The surface of maltose O-acetyltransferase covered by the binder lay near the amino terminus of this bacterial enzyme. It was largely helical and rich in leucine, isoleucine and phenylalanine, with several lysines among them. The binder was a 67-residue miniprotein of two helices joined by an acidic loop.

Target sequence: MNNKIYTLMKKFSKILRFFPYRLRTSLYEINTRTNFKIQLAIRYIILASIAKQIGNNVYIGKNVSLKNMKNTIIGDNVSIHDMCYIDGYGGLEIGDNVSIAHSSTLITTNHTWNDTTIPIKYNEVSKGKIVIKDDVWIGCGVRVLSNVTIKQRSVVAAGSIVVKDLESGWLGAGVPMKKIKKLEE

Starting binder sequence: SKSATALAAKFIAPMEAFLMALLDADEEDDDDGDDDDGDHPAREYLEDLAEKMLKKYEKMARRMSSS

Folding the sequences together gives this model.
Amino acid sequence: MNNKIYTLMKKFSKILRFFPYRLRTSLYEINTRTNFKIQLAIRYIILASIAKQIGNNVYIGKNVSLKNMKNTIIGDNVSIHDMCYIDGYGGLEIGDNVSIAHSSTLITTNHTWNDTTIPIKYNEVSKGKIVIKDDVWIGCGVRVLSNVTIKQRSVVAAGSIVVKDLESGWLGAGVPMKKIKKLEE
Amino acid sequence: SKSATALAAKFIAPMEAFLMALLDADEEDDDDGDDDDGDHPAREYLEDLAEKMLKKYEKMARRMSSS
């Protein structure tokens, strides 16, 4: 899709902002099942009506779950591939030129267990912002946990559990993720 | 609600149809490395029509949200 169509889609998103939030999320859900261009466009328009800021050339694949995205900032040239689960309750920033491969998870909250007098499921939920900088590739089946920054020009190998920051220019891999090698060595 | 359903029918279906027409037009011109001289007036017409439709829908949406 070219820049003119994204300009038009953003204008449609401004009209959708007058609609109730639950209507917008319901419209997203009925348009999640395919990757035809019209469904791609509708998913973008709905996210643009919810997010704090969104750039151009943003791809949202089929069966992507988007939760609590109102404080989310997304840059240009971002792809979120099929079956990703994204919960932005604690804040989410995605820079430019980012690809998140299929079935990956971004969760900006964490359950606590500090109160020993009640079941863990009833303990408080903490928030921790996720920041993905520019020029990042996240492999499939990755779990990015709360309070993590993935710095620019880095790669997260498929299947990794990201519990702490990844430095610029590194390949990170594993459970938990560790720095493995510099991309330019 | 019936209000939300009626709103969707008034705005979403025409929006989908219009986007389909524009997406089809963009696909045909995607390979052109320069001006789209064969289809440029048609895209401009569709874009102008889109602007008029957007203004109409914006007015309708404002009335519904303020009532």

All structures and binding effects described here were predicted by computation, and none is an experimental finding. Each candidate was derived from, and compared with, the best design so far, termed the parent sequence. The starting binder, which could not be placed reliably on the target, was the first parent.

The first candidate changed phenylalanine 11 to leucine and glutamate 27 to aspartate. Computationally, it bound unfavorably compared with the parent sequence. Both mutations shortened side chains on the first helix, but neither design had a dependable position on the target, so contacts could not explain the decline.

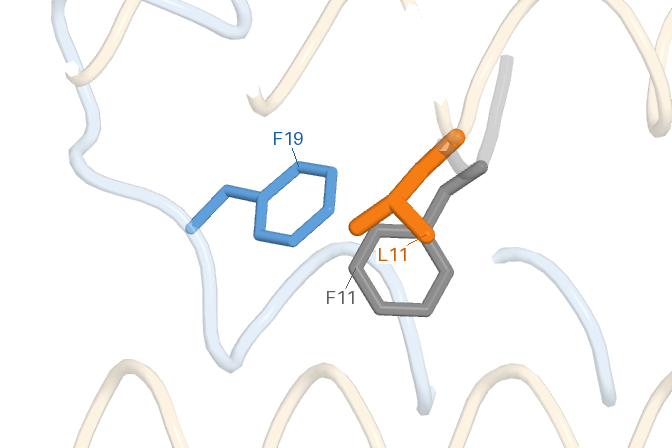
Binder phenylalanine 11 to leucine beside target Phe19, with the old side chain in gray, the new one in orange and target residues in blue. Throughout, dashed lines are the polar contacts of just the one model drawn; the description keeps to bonds found in a majority of the models.

The second candidate combined methionine 15 to tryptophan, glutamate 47 to tryptophan, glutamate 58 to phenylalanine and alanine 61 to isoleucine. It would presumably have shown weaker binding than the parent sequence, according to the model. The added hydrophobic bulk produced no well-defined complex, and no single mutation could be blamed.

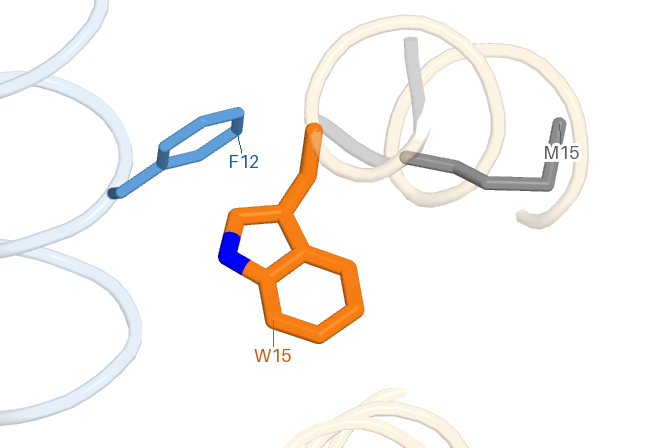
Binder methionine 15 to tryptophan near target Phe12, with the old binder superimposed on the new pose.

With isoleucine 12 to methionine, glutamate 58 to threonine and arginine 62 to lysine, the binder may well have bound much as before, judging by the prediction. Its placement remained uncertain, and the starting sequence stayed the parent.

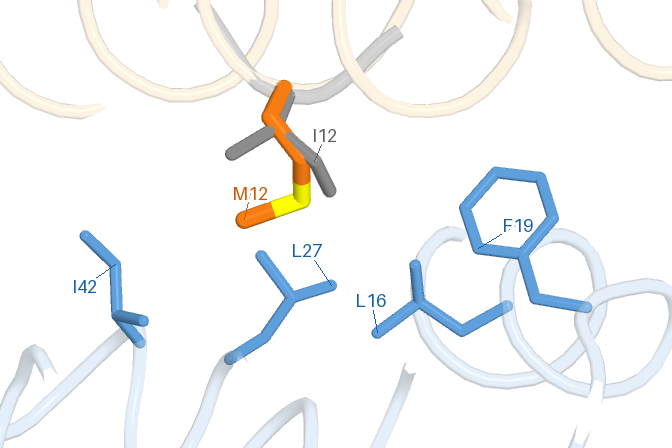
Binder isoleucine 12 to methionine with target Leu16, Phe19, Leu27 and Ile42.

Given alanine 8 to leucine, aspartate 26 to tryptophan, glutamate 27 to alanine and alanine 61 to serine, the next candidate was expected to fall short of the parent sequence in binding. Replacing two acids with nonpolar residues did not settle it on the target, leaving no trustworthy contacts to interpret.

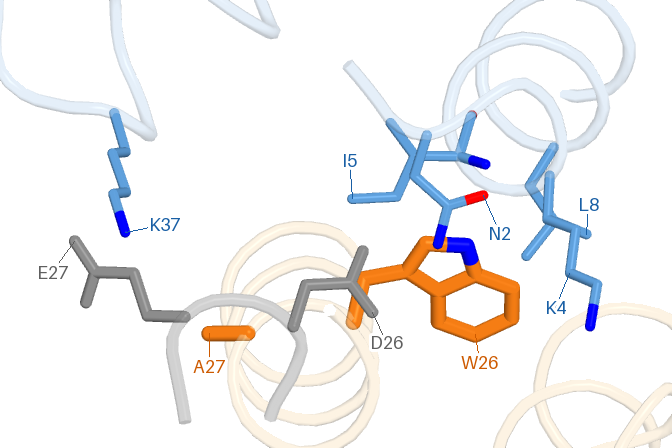
Binder aspartate 26 to tryptophan and glutamate 27 to alanine with target Asn2, Lys4, Ile5, Leu8 and Lys37.

The fifth candidate carried alanine 4 to valine, phenylalanine 18 to histidine, glutamate 47 to tyrosine and arginine 62 to lysine. Computationally, it bound favorably compared with the parent sequence, and all four mutations were carried forward. A defined interface now appeared. Binder Tyr47 rested against target Lys4, Ile5 and Leu8 and hydrogen-bonded to the backbone of Ile5, its ring plausibly suiting these nonpolar side chains better than a carboxylate. Binder Val4 met target Phe19 and Pro20, binder Lys62 lay against target Phe18, and binder His18 only grazed target Phe12. No mutation could take sole credit, although Lys62 had already appeared in a candidate that brought no gain.

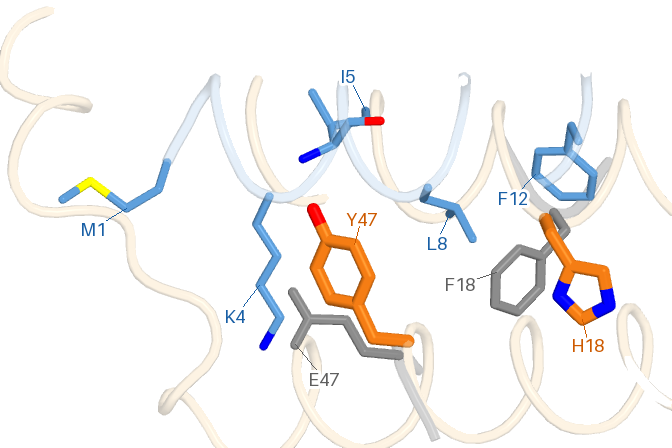
Binder glutamate 47 to tyrosine and phenylalanine 18 to histidine with target Met1, Lys4, Ile5, Leu8 and Phe12.

A candidate with glutamate 16 to isoleucine, glycine 38 to glutamate and glutamate 44 to tyrosine would presumably have shown far weaker binding than the parent sequence, as modelled. In the parent, binder Glu16 had leaned on target Ile42 and binder Glu44 had formed a salt bridge with target Lys4, while binder Gly38 had no lasting contact. The candidate could no longer be positioned reliably, perhaps partly because tyrosine could not preserve that charge pair.

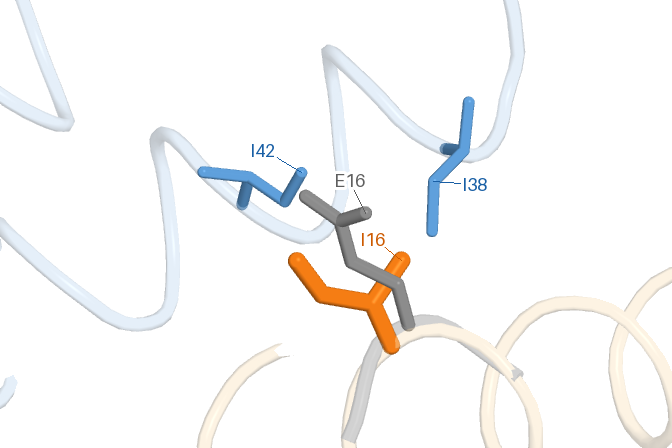
Binder glutamate 16 to isoleucine with target Ile38 and Ile42.

With valine 4 to isoleucine, aspartate 36 to phenylalanine, glycine 38 to isoleucine and leucine 54 to proline, the binder was predicted to bind much less avidly than the parent sequence. No credible complex remained. The binder's two loop positions had made no consistent contact, whereas its Val4 had met target Phe19 and Pro20 and its Leu54 target Lys11 and Phe12. Proline, which lacks the amide hydrogen that a helix needs, was the likeliest cause.

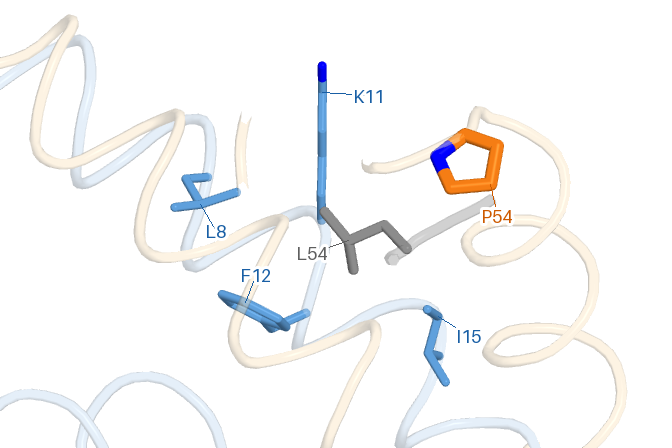
Binder leucine 54 to proline near target Leu8, Lys11, Phe12 and Ile15, with the candidate superimposed on the earlier design's pose.

Given valine 4 to alanine, leucine 54 to valine and serine 65 to alanine, the eighth candidate was expected to surpass the parent sequence in binding by a wide margin, and it became the new parent. Binder Val54 kept target Lys11 and Phe12 and added Ile15, which binder Tyr57 now reached as well. The restored binder Ala4 retained target Pro20 but gave up Phe19, and binder Ala65 met target Phe18 as serine had. The smaller side chains may have let the helices sit closer to the target, though their contributions were not separated.

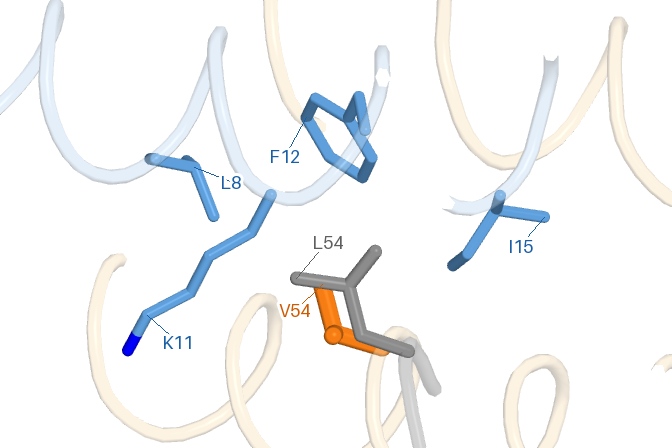
Binder leucine 54 to valine with target Leu8, Lys11, Phe12 and Ile15.

The ninth candidate introduced leucine 7 to methionine, alanine 8 to tyrosine, isoleucine 12 to leucine and valine 54 to leucine. Computationally, it bound very unfavorably compared with the parent sequence. Binder Met7 added target Leu23, binder Leu54 added target Leu8, and binder Leu12 kept target Leu27. Binder Tyr8, however, traded target Phe19 and Leu23 for Leu27. Elsewhere, binder Ala4, Met15 and Met53 lost target Pro20, Ile45 and Phe12, respectively, suggesting that the larger side chains had propped the interface open.

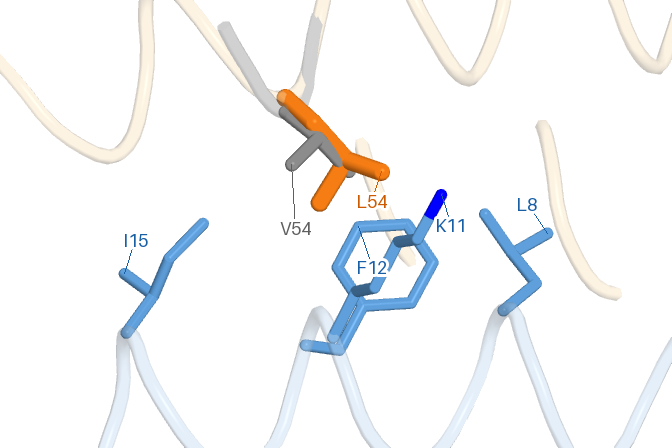
Binder valine 54 to leucine with target Leu8, Lys11, Phe12 and Ile15.

The candidate with glutamate 16 to arginine and glutamate 58 to threonine would presumably have shown stronger binding than the parent sequence, according to the model, and both mutations were retained. Binder Arg16 touched target Ile38 as well as Ile42, probably because its long stem could lie across both while its charge stayed in water. Binder Thr58 only skimmed target Ile15, against which glutamate had rested. Removing an acid from beside that nonpolar residue may also have helped, but the two effects could not be distinguished.

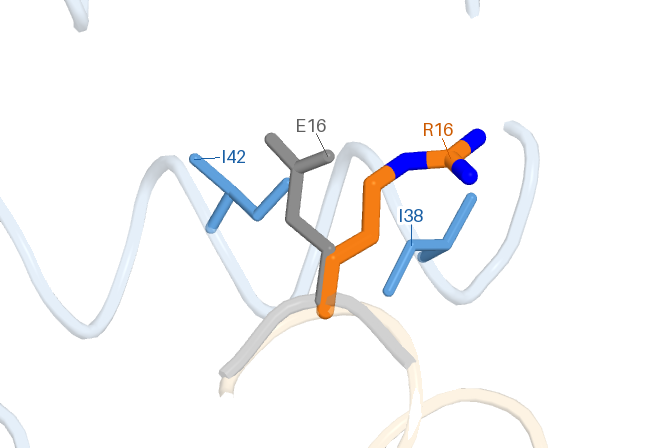
Binder glutamate 16 to arginine with target Ile38 and Ile42.

With glutamate 51 to proline and lysine 62 to tryptophan, the binder was predicted to bind far less avidly than the parent sequence. Binder Glu51 had both lain against target Lys11 and formed a salt bridge with it, and binder Lys62 had contacted target Phe18. The candidate's placement became unreliable. Proline removed the charge and probably distorted the second helix, obscuring any effect of the tryptophan.

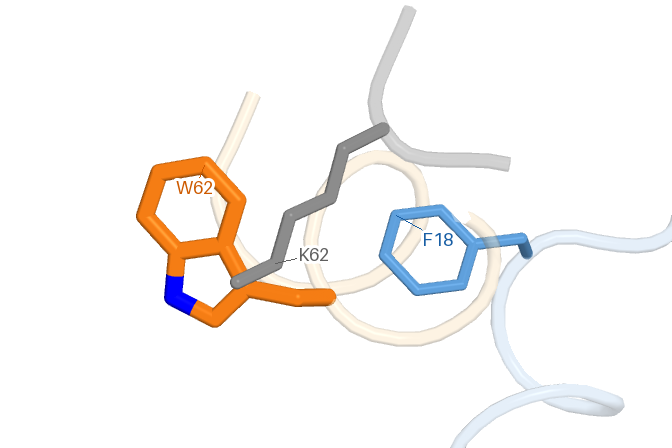
Binder lysine 62 to tryptophan near target Phe18, with the candidate superimposed on the earlier design's pose.

Given isoleucine 12 to methionine, aspartate 26 to glutamate, tyrosine 47 to phenylalanine and methionine 64 to valine, the twelfth candidate was expected roughly to equal the parent sequence in binding, and it was not adopted. Binder Phe47 kept target Lys4, Ile5 and Leu8 without the hydrogen bond, hinting that the ring mattered more than the hydroxyl. Binder Met12 added target Phe19, and binder Glu26 met target Met1 and hydrogen-bonded to the backbone of Asn2. These gains may have been offset as binder Val64 lost target Phe18 and binder Leu19 lost target Met9 and Ile45.

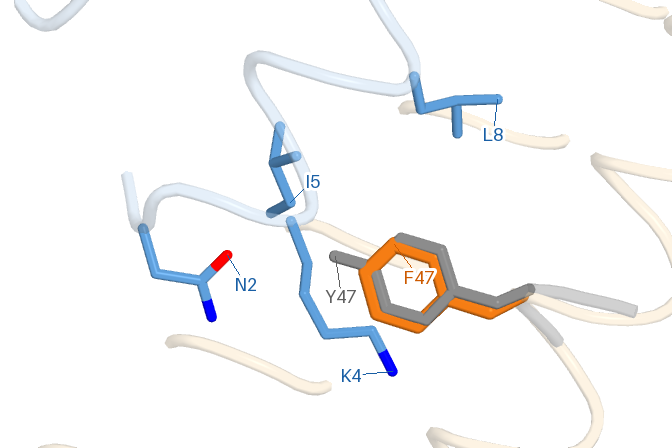
Binder tyrosine 47 to phenylalanine with target Asn2, Lys4, Ile5 and Leu8.

The next candidate changed tyrosine 47 to aspartate and valine 54 to tyrosine. Computationally, it bound much less favorably than the parent sequence. The complex lost its definition. Aspartate could hardly replace the ring covering target Lys4, Ile5 and Leu8, while tyrosine may have been too large where valine had fitted against target Lys11 and Phe12. Either change might have sufficed.

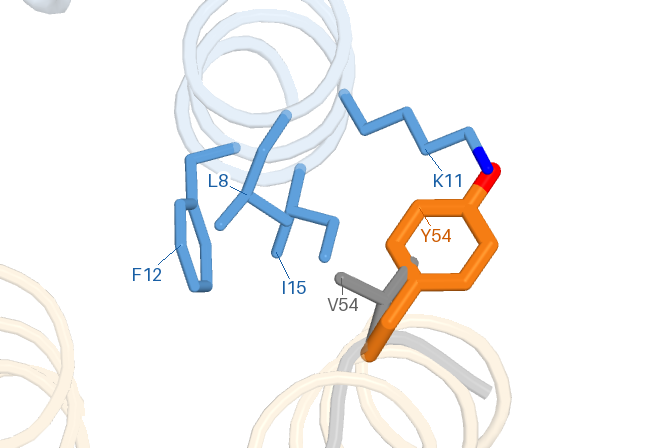
Binder valine 54 to tyrosine with target Leu8, Lys11, Phe12 and Ile15.

A candidate bearing isoleucine 12 to methionine, leucine 23 to phenylalanine and glutamate 27 to aspartate would presumably have shown binding on par with the parent sequence, as modelled, and was set aside. Binder Phe23 added target Ala41 to leucine's contacts with Met1, Ile5, Lys37 and Ile38. Binder Met12 kept target Leu27, and binder Leu22 gained firmer contact with target Ile5. Conversely, binder Asp27 lost a faint contact with target Lys37, binder Arg16 left target Ile42, and binder Leu19 left target Met9 and Ile45. The packing seemed merely redistributed.

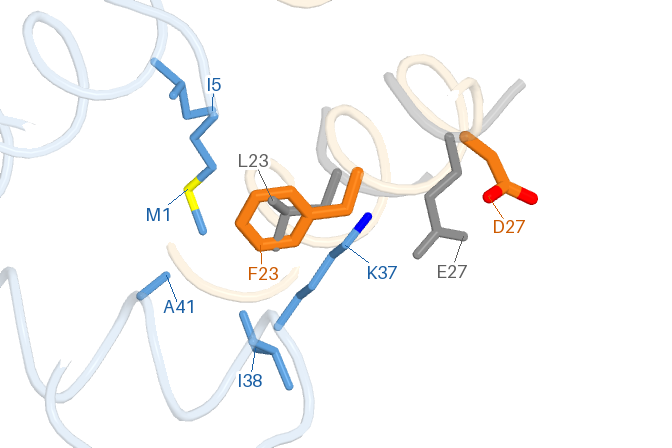
Binder leucine 23 to phenylalanine and glutamate 27 to aspartate with target Met1, Ile5, Lys37, Ile38 and Ala41.

With alanine 8 to isoleucine and phenylalanine 11 to leucine, the binder was predicted to bind much less avidly than the parent sequence. Binder Phe11 had spanned target Phe12, Ile15, Leu16 and Phe19, whereas leucine reached only Phe19. Binder Ile8, despite its size, lost alanine's contact with target Phe19. Binder Met15 exchanged target Ile45 for Ile15, and binder Ala4 and Leu19 lost target Pro20 and Met9, respectively. The first helix had apparently shifted, through crowding, the missing ring or both.

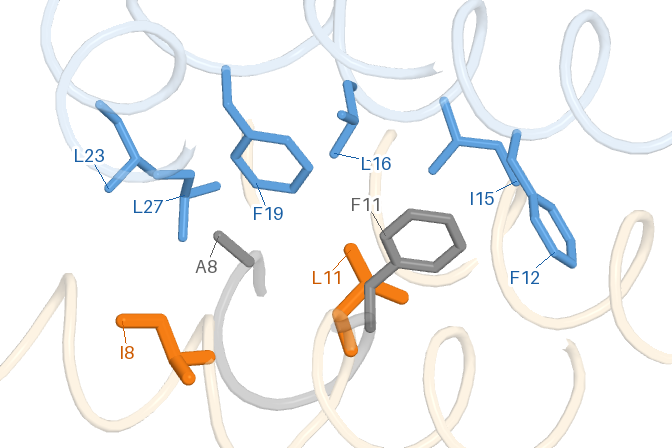
Binder phenylalanine 11 to leucine and alanine 8 to isoleucine with target Phe12, Ile15, Leu16, Phe19, Leu23 and Leu27.

Given isoleucine 12 to methionine, leucine 22 to isoleucine and leucine 23 to phenylalanine, the sixteenth candidate was expected about to match the parent sequence in binding, and the parent was kept. Binder Ile22 settled against target Ile5, which leucine had only brushed, and binder Phe23 again reached target Ala41. The losses at binder Arg16 and Leu19 recurred, so a gain at one spot again seemed to cost contact nearby.

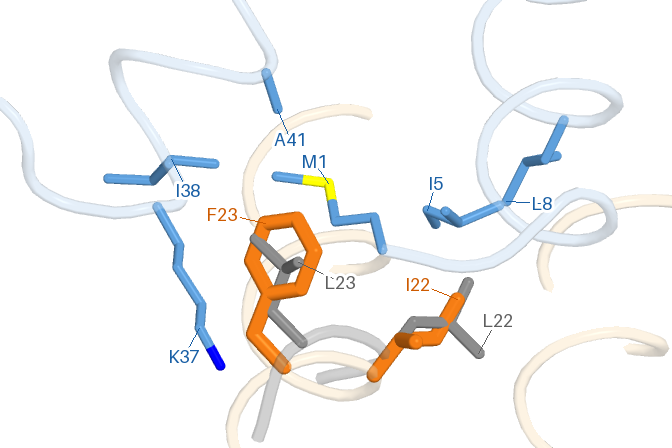
Binder leucine 23 to phenylalanine and leucine 22 to isoleucine with target Met1, Ile5, Leu8, Lys37, Ile38 and Ala41.

The seventeenth candidate paired alanine 8 to leucine with methionine 15 to valine. Computationally, it bound very unfavorably compared with the parent sequence. Binder Ala8 had sat against target Phe19, and binder Met15 had bridged target Phe12 and Ile45, but now no reliable arrangement emerged. Valine was probably too short for that span. Every candidate that enlarged binder position 8 had also fared worse, although always alongside other mutations.

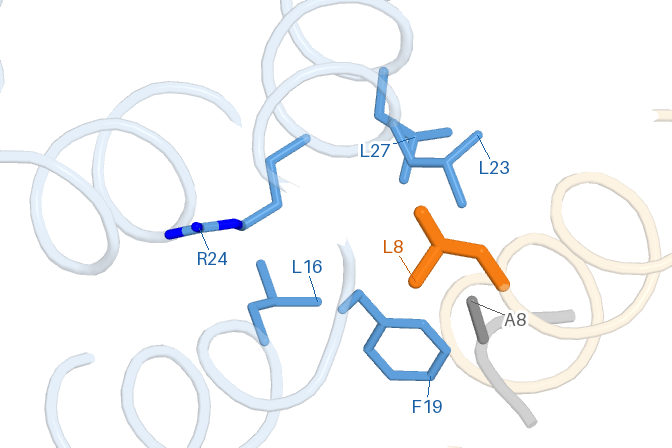
Binder alanine 8 to leucine with target Leu16, Phe19, Leu23, Arg24 and Leu27.

The best design overall was therefore the tenth candidate. It differed from the start by Arg16, His18, Tyr47, Val54, Thr58, Lys62 and Ala65, had a confidently modelled interface, and was predicted to bind far better.

Final binder sequence: SKSATALAAKFIAPMRAHLMALLDADEEDDDDGDDDDGDHPAREYLYDLAEKMVKKYTKMAKRMASS

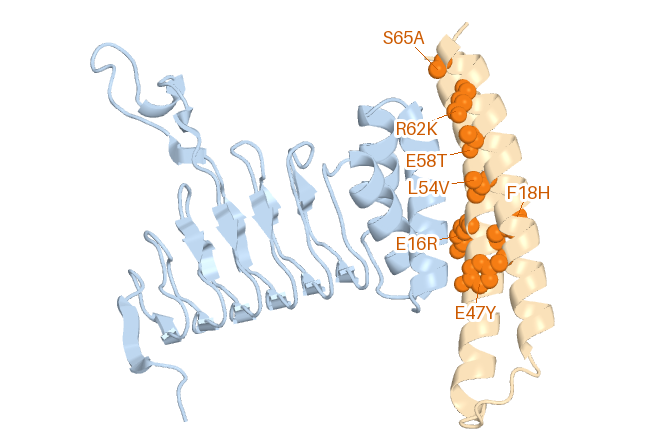
The whole final complex, with the target in pale blue, the binder in pale orange and side chains that differ from the start as orange spheres.

For this target, the predictions favored closely fitted nonpolar side chains on both binder helices. On the first, they favored the ring of Phe11 over target Phe12, Ile15, Leu16 and Phe19, a flexible Met15 reaching target Phe12 and Ile45, and small alanines at positions 4 and 8. Binder Arg16, Leu19, Met20 and Leu23 gathered around target Ile38, while methionine at binder position 12 and phenylalanine at 23 appeared tolerated without benefit.

On the second helix, the predictions favored tyrosine, or possibly phenylalanine, at position 47 against target Lys4, Ile5 and Leu8, with Glu51 paired to target Lys11 and a compact Val54 against target Lys11 and Phe12. Binder Tyr57 covered target Ile15, and binder Ala61, Lys62, Met64 and Ala65 surrounded target Phe18. With the caveat that every candidate carried several mutations, the predictions argued against helical prolines, extra bulk at binder positions 8 and 54, shorter side chains at 11 and 15, an acid at 47, and removal of the glutamates facing the target's lysines.